Side-chain substitutions in a minibinder directed at a Microcystis protease

The starting design was a 92-residue minibinder for which modelling found no reliable position on its target, a retroviral-like aspartic protease from Microcystis, or possibly one domain of it. All structures and outcomes described here were computed, and none was measured in an experiment.

Target sequence: MYQFGNLQSEEYACPEVSIVIYNPLDDYKGDTQGEKVNAIVDTGAEMTVVPQSTINALRRRSINEFETYPIIMENADGSTVICDVYRLCVRLIESEESESNGQENLQINSIEKEIDIISLPNKEYALIGRDFLDLYKVVFNFTNKVWGFCDETNCQIS

Starting design: GILRFKVDAKAVDSLKKGTSINFTVPANAKKVEGLEVLDETDEPLIVLIELTKDEDGNYSVKVKVINEDTDEVVPAEASFDPDEKTIYVEVQ

Predicted starting complex, target first:
Amino acid sequence: MYQFGNLQSEEYACPEVSIVIYNPLDDYKGDTQGEKVNAIVDTGAEMTVVPQSTINALRRRSINEFETYPIIMENADGSTVICDVYRLCVRLIESEESESNGQENLQINSIEKEIDIISLPNKEYALIGRDFLDLYKVVFNFTNKVWGFCDETNCQIS
Amino acid sequence: GILRFKVDAKAVDSLKKGTSINFTVPANAKKVEGLEVLDETDEPLIVLIELTKDEDGNYSVKVKVINEDTDEVVPAEASFDPDEKTIYVEVQ
């Protein structure tokens, strides 16, 4: 189970998680080197977004080139911005403080997906969009400020 | 120009067929674990090196060079001399 936090707003906490971004073209024979970044879960976003600084740091650690394409995005004022799209893997970092028994923490499943990620300058945290979330059943508890993934037997809204 | 990296004999001797060893050389480093930098450069270059020993016992090397100030990938080619245990990186 993950917590809400204040990355976006001090007044209204939102669902948060730490993630690792890595290049799927890199060799997996040892520990895969990735770049850690904090994220919010943003059901209003169609695509997952990461800070450009995270992409730059990952590039310094990934011996293989990224698969990347530029896109043109339009701001509300009519101006345009060129953004890069990267084909990378996103992995959620499991909470150390799982409410399961201590030995059952060793059975934590990795939640990860290879997706097209938009990078933006001047961002300090990532946004996990519906491109990632659509594969999963997600439960939000705004009263308790917790969220998580569920299967059919454990999906409770109370 | 050409940059030379001396690989420790222990690292080369421990490299099994079908496996690789990776080195990350920060800008201005003189050595990292298993590898010594033999040349100086005026540019702040980060050098990523993958040394592979294939199933036939032949070596190959892959390199990526990044200018730390610009974050740009610098064109480069690499080779390995197994007798001297030296990696040669030609930066263009």

Substitutions always refer to the binder. Each variant was made from the best design so far and compared with it.

1. K64E reversed a charge on the binder's fifth strand, where the lysine had no assignable contacts. The substitution was predicted to be deleterious. The variant also lacked a settled position, so there were no contacts to explain the result.

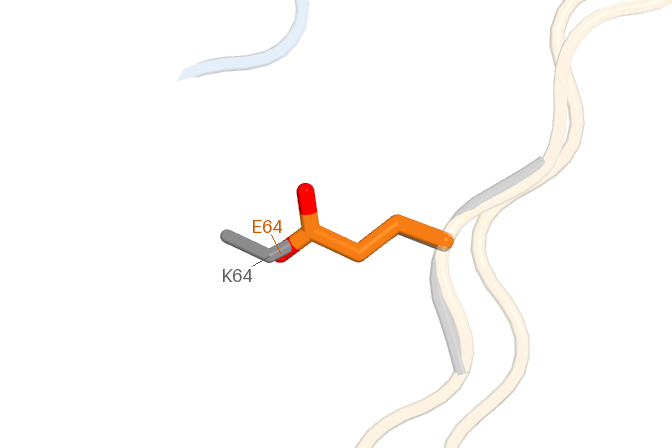
K64E, with no target residue near enough to draw; close-ups show old side chains in gray, new ones in orange and target residues in blue. Here and below, any dashes link polar atoms that lie close in one sampled model; the text follows the consensus of the predictions, so the two can differ.

2. I46M and I66F replaced isoleucines on the fourth and fifth strands, neither with a known partner. Predicted affinity decreased. The binder still could not be placed reliably, and the cause remained unclear.

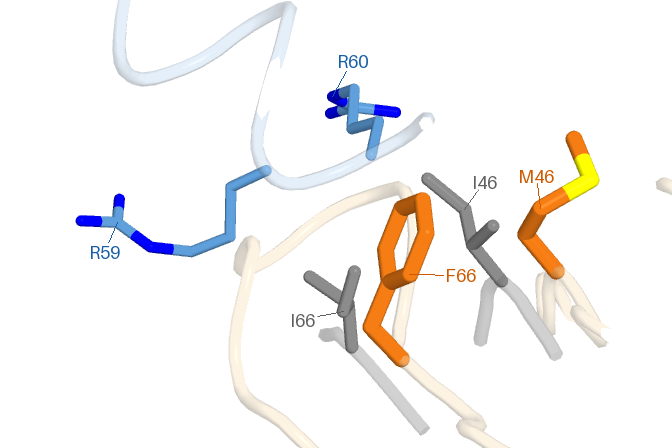
I66F and I46M with target R59 and R60.

3. L48N put a polar amide on the fourth strand in place of a leucine with no defined contacts. The modelled interaction got stronger, and this variant became the best design so far. The binder now had a defined position, with N48 hydrogen-bonded to the backbone of target R60 and packed against target R61 and I63. That bond, which a leucine side chain cannot make, probably helped anchor it.

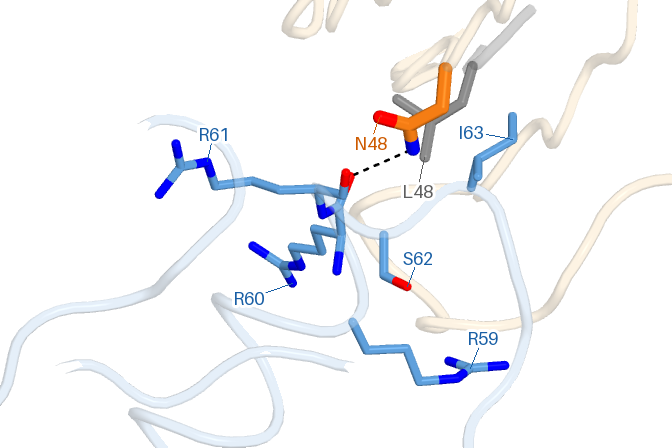
L48N with target R59, R60, R61, S62 and I63.

4. N22F, I66D and V73R were combined. On the second strand, N22 had grazed target Q33 and I63, while I66 had rested on target R60 and the loop residue V73 had lightly touched target R59 and E65. The combination was predicted to destabilize the complex. The binding position became uncertain. Lost nonpolar packing at 66 may have contributed, but the three effects could not be separated.

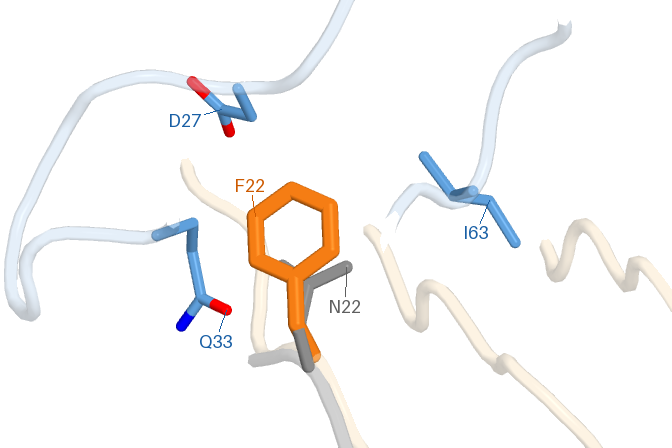
N22F with target D27, Q33 and I63.

5. T24N and I66L changed a second-strand threonine lying against target R61 and the isoleucine lying against target R60. Predicted affinity increased, and both were carried forward. N24 kept the R61 contact and hydrogen-bonded to the backbone of target R60, while L66 packed on both R59 and R60 of the target. Binder K64 and V73 also came to rest on target E65. The added bond, the broader packing or both could account for the gain.

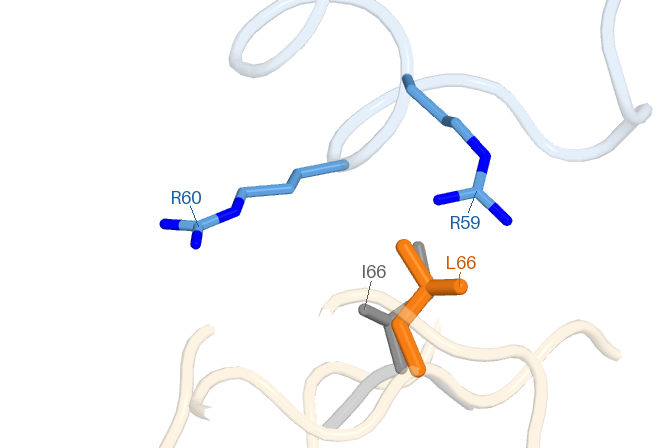
I66L with target R59 and R60.

6. N48F placed an aromatic ring where the asparagine had bonded to the backbone of target R60 and touched target R61 and I63. The modelled interaction got much weaker, and the binder could no longer be positioned with confidence. Like the original leucine, phenylalanine has no side-chain hydrogen-bond donor, which suggests that this site rewards a polar group over nonpolar bulk.

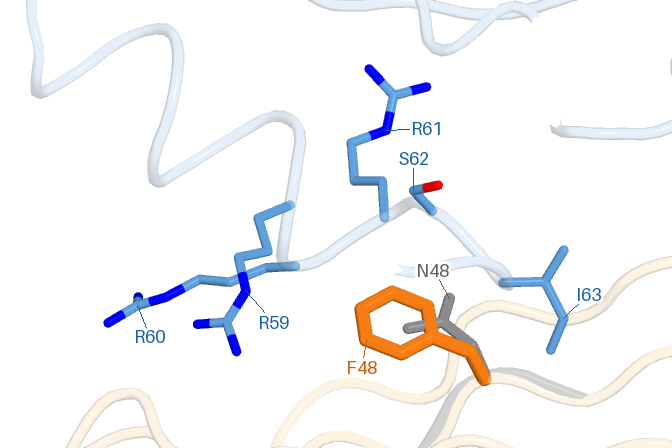
N48F superposed on the earlier design's pose, with target R59, R60, R61, S62 and I63.

7. D71S neutralized a loop aspartate that had formed a salt bridge with target R60 and, through its own backbone, a hydrogen bond with target R59. This was predicted to be deleterious. S71 kept the backbone bond but not the salt bridge, so the lost charge pairing was the likely cost.

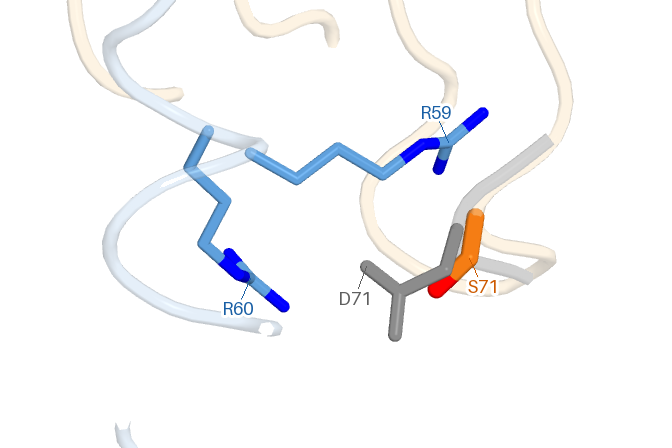
D71S with target R59 and R60.

8. I46T and D71A altered two residues facing target R60, the isoleucine having packed against it and the aspartate having paired with its charge. Predicted affinity decreased sharply, and no dependable binding position remained. Removing nonpolar and electrostatic support from the same arginine may have compounded the loss.

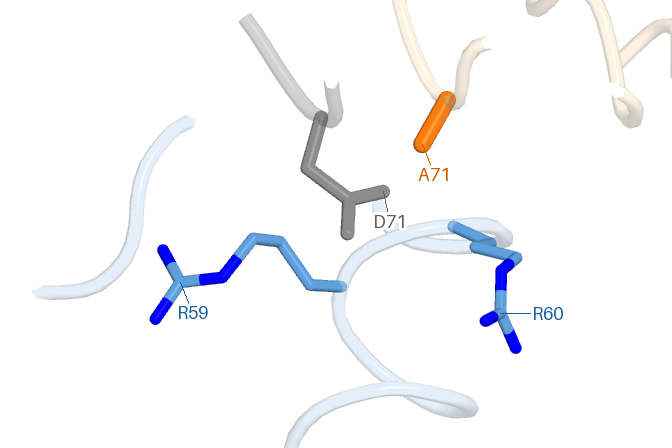
D71A with target R59 and R60.

9. N24Y, K62Y and L66A were made together. N24 had bonded to the backbone of target R60 and touched target R61. K62, on the fifth strand, had packed on target I63 and hydrogen-bonded to target N64, and L66 had covered target R59 and R60. The variant was predicted to destabilize the complex severely, and its placement was unresolved. The tyrosines may have fitted poorly, and alanine offers little packing surface, but no one change could be blamed.

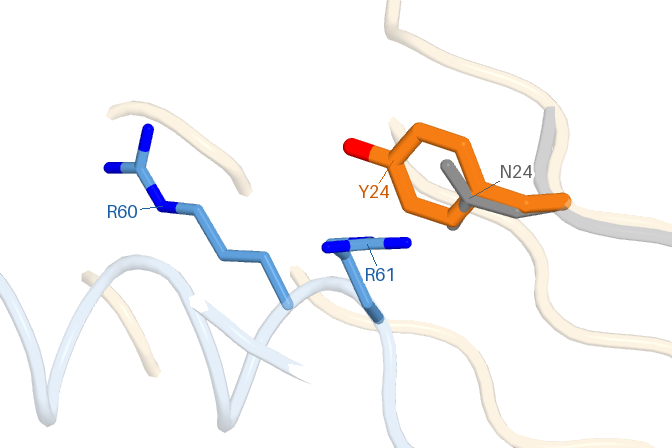
N24Y superposed on the earlier design's pose, with target R60 and R61.

10. K62N and D71Q exchanged two charged residues for amides. The lysine had contacted target I63 and N64, and the aspartate target R59 and R60. The modelled interaction became far weaker, with no trustworthy pose. Glutamine cannot form the salt bridge, and asparagine may be too short to reach the lysine's partners.

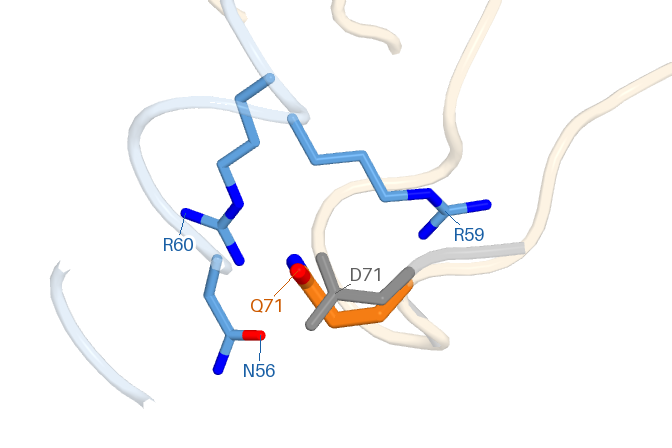
D71Q superposed on the earlier design's pose, with target N56, R59 and R60.

11. N22F, E50Q and D71S came next. N22 had only brushed target D27 and I63, E50 on the fourth strand had packed on target I63, and D71 had paired with target R60. Together they were predicted to stabilize the complex, and all three were kept. F22 lay across target D31, T32, Q33 and I63. Q50 retained its packing and bonded to the backbone of target D26, while S71 held only the backbone bond to target R59. Binder S20 gained contacts with target Y28 and D31, and N24 moved its bond from the backbone of target R60 to that of R61. Binder I46 left target R60, and N48 left target I63. Since D71S alone had been unfavorable, the gain probably came from the ring's broad packing, the glutamine's ability to donate a hydrogen bond, or both. N22F had also appeared in variant 4, so its companions seemed to matter.

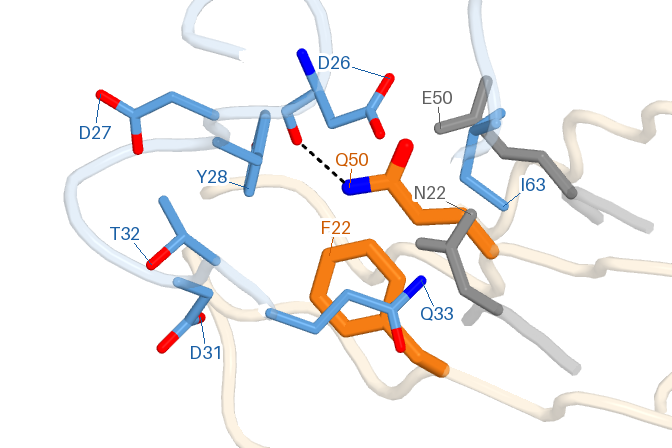
N22F and E50Q with target D26, D27, Y28, D31, T32, Q33 and I63.

12. K53R, K64Q and L66R were introduced together. K53 had just reached target Y28, and L66 now only skimmed target R59 and R60. K64 had bonded to target S62 and the R59 backbone, packed on target I63 and formed a salt bridge with target E65, despite lying near the like charge of R59. Predicted affinity decreased greatly. The binder adopted a different pose, with Q64 against target P70 and I72 and neither new arginine holding a lasting contact. Losing the lysine's network, or adding positive charge beside the target's arginines, may have disfavored the earlier site.

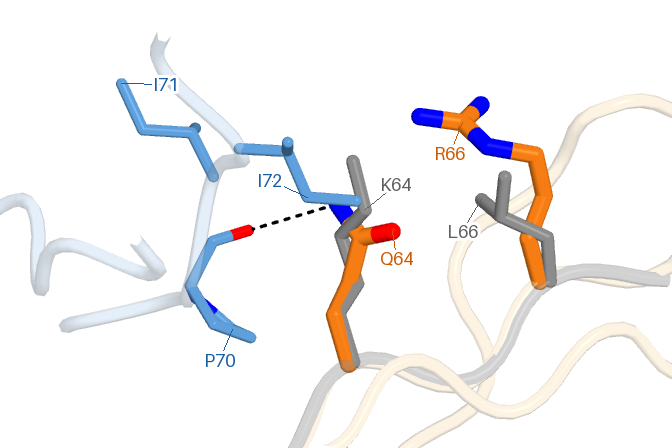
K64Q and L66R with target P70, I71 and I72, the old binder superposed on the new pose.

13. F22N, N48L and S71D restored three starting residues. F22 had covered target D31, T32, Q33 and I63, N48 had bonded to the backbone of target R60 and S62, and S71 had bonded to target R59. The reversions were predicted to be strongly deleterious. The binder shifted, bringing N22 to target L25, Y28 and K29 and L48 against target Y28, R61 and I63, while S20 lost its contacts. D71 regained the salt bridge with target R60, but this apparently could not compensate for losing the ring and the bonds from N48.

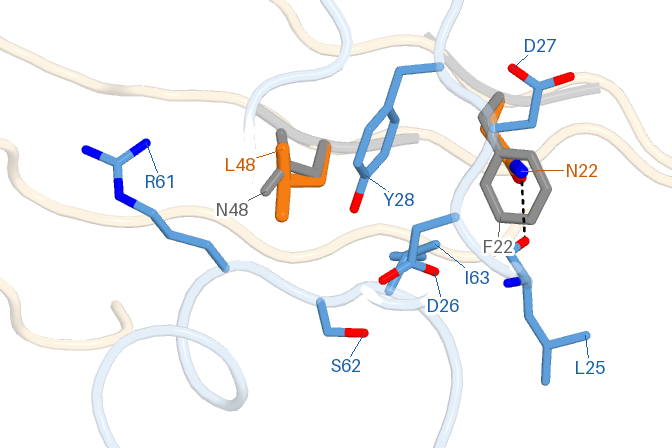
F22N and N48L with target L25, D26, D27, Y28, R61, S62 and I63, the old binder superposed on the new pose.

14. F22N, N24P and S71D replaced the ring on target D31, T32, Q33 and I63, the asparagine bonded to the backbone of target R61, and the serine beside target R59. The modelled interaction got weaker. Neither N22 nor P24 kept a steady contact, and binder S20, N48 and Q50 lost hydrogen bonds to target D31, S62 and D26, respectively. The restored D71 salt bridge and new contacts from binder I46, N48 and K64 seemed insufficient to offset this. Proline also suits strands poorly and may have contributed.

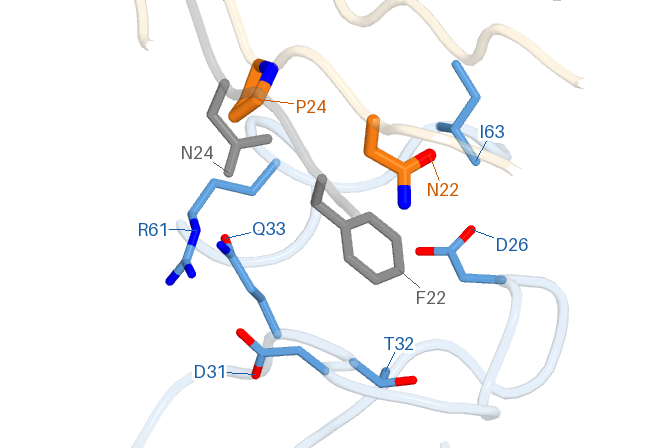
F22N and N24P with target D26, D31, T32, Q33, R61 and I63.

15. F22Y, N24K and K53R added a hydroxyl to the ring lying on target D31, T32, Q33 and I63, put a positive charge in place of the amide bonded to target R61, and changed the lysine grazing target Y28. A large decrease in affinity was predicted, and the binding position became uncertain. Repulsion between K24 and the target's arginines was one plausible cause, though it was not tested alone.

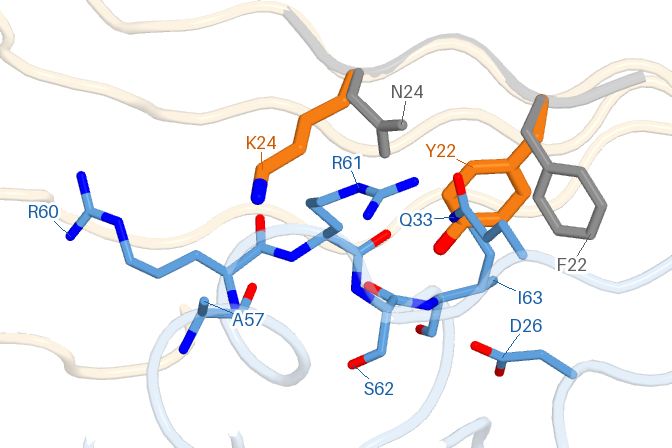
F22Y and N24K superposed on the earlier design's pose, with target D26, Q33, A57, R60, R61, S62 and I63.

16. F22I, Q50N and E68L replaced the same ring, the glutamine bonded to the backbone of target D26, and a loop glutamate that had formed a salt bridge with target R60. They were predicted to destabilize the complex markedly, leaving no reliable pose. Reduced packing, a shorter amide and a missing charge could each have contributed.

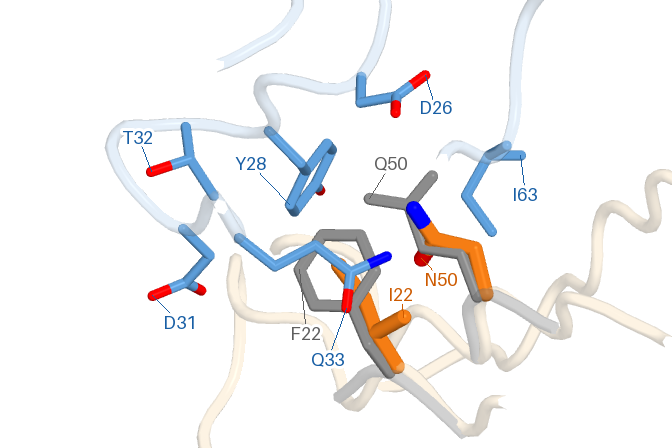
F22I and Q50N superposed on the earlier design's pose, with target D26, Y28, D31, T32, Q33 and I63.

The best design overall was variant 11, carrying N22F, T24N, L48N, E50Q, I66L and D71S. Its interface was modelled with confidence, and its predicted affinity was far higher than that of the starting design.

Final design: GILRFKVDAKAVDSLKKGTSIFFNVPANAKKVEGLEVLDETDEPLIVNIQLTKDEDGNYSVKVKVLNEDTSEVVPAEASFDPDEKTIYVEVQ

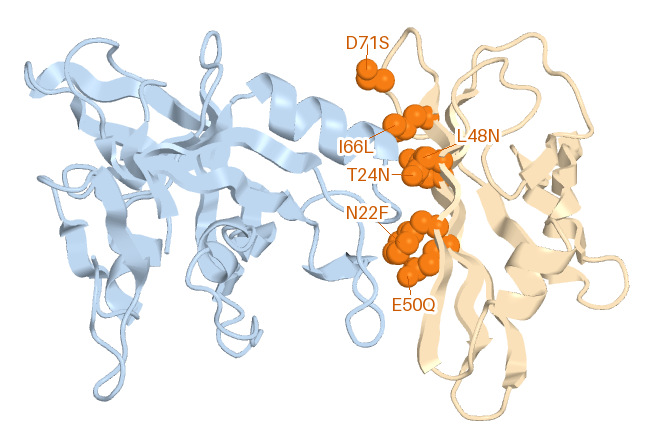
The final complex, with the target in pale blue, the binder in pale orange and side chains that differ from the start as orange spheres.

The predictions favored a binder whose strands cover two patches of the target, R59 to E65 and D26 to Q33. The clearest preference was for asparagine at binder position 48, bonding to the backbone of target R60 and S62, where leucine and phenylalanine both fared worse. Evidence from combined substitutions also supported amides at 24 and 50, directed at the backbone of target R61 and D26, and phenylalanine at 22, spanning target D31 to Q33 and I63.

Around this core, the favored design paired binder K64 with target E65, binder E68 with target R60 and binder E55 with target K29, and rested binder K62 on target I63. Aspartate at 71 was preferred to serine in the only direct comparison, although the best design did without it. The predictions argued against nonpolar residues at 48 and, less firmly, against replacing the amide at 24, making position 66 charged or very small, and removing the long lysines at 62 and 64.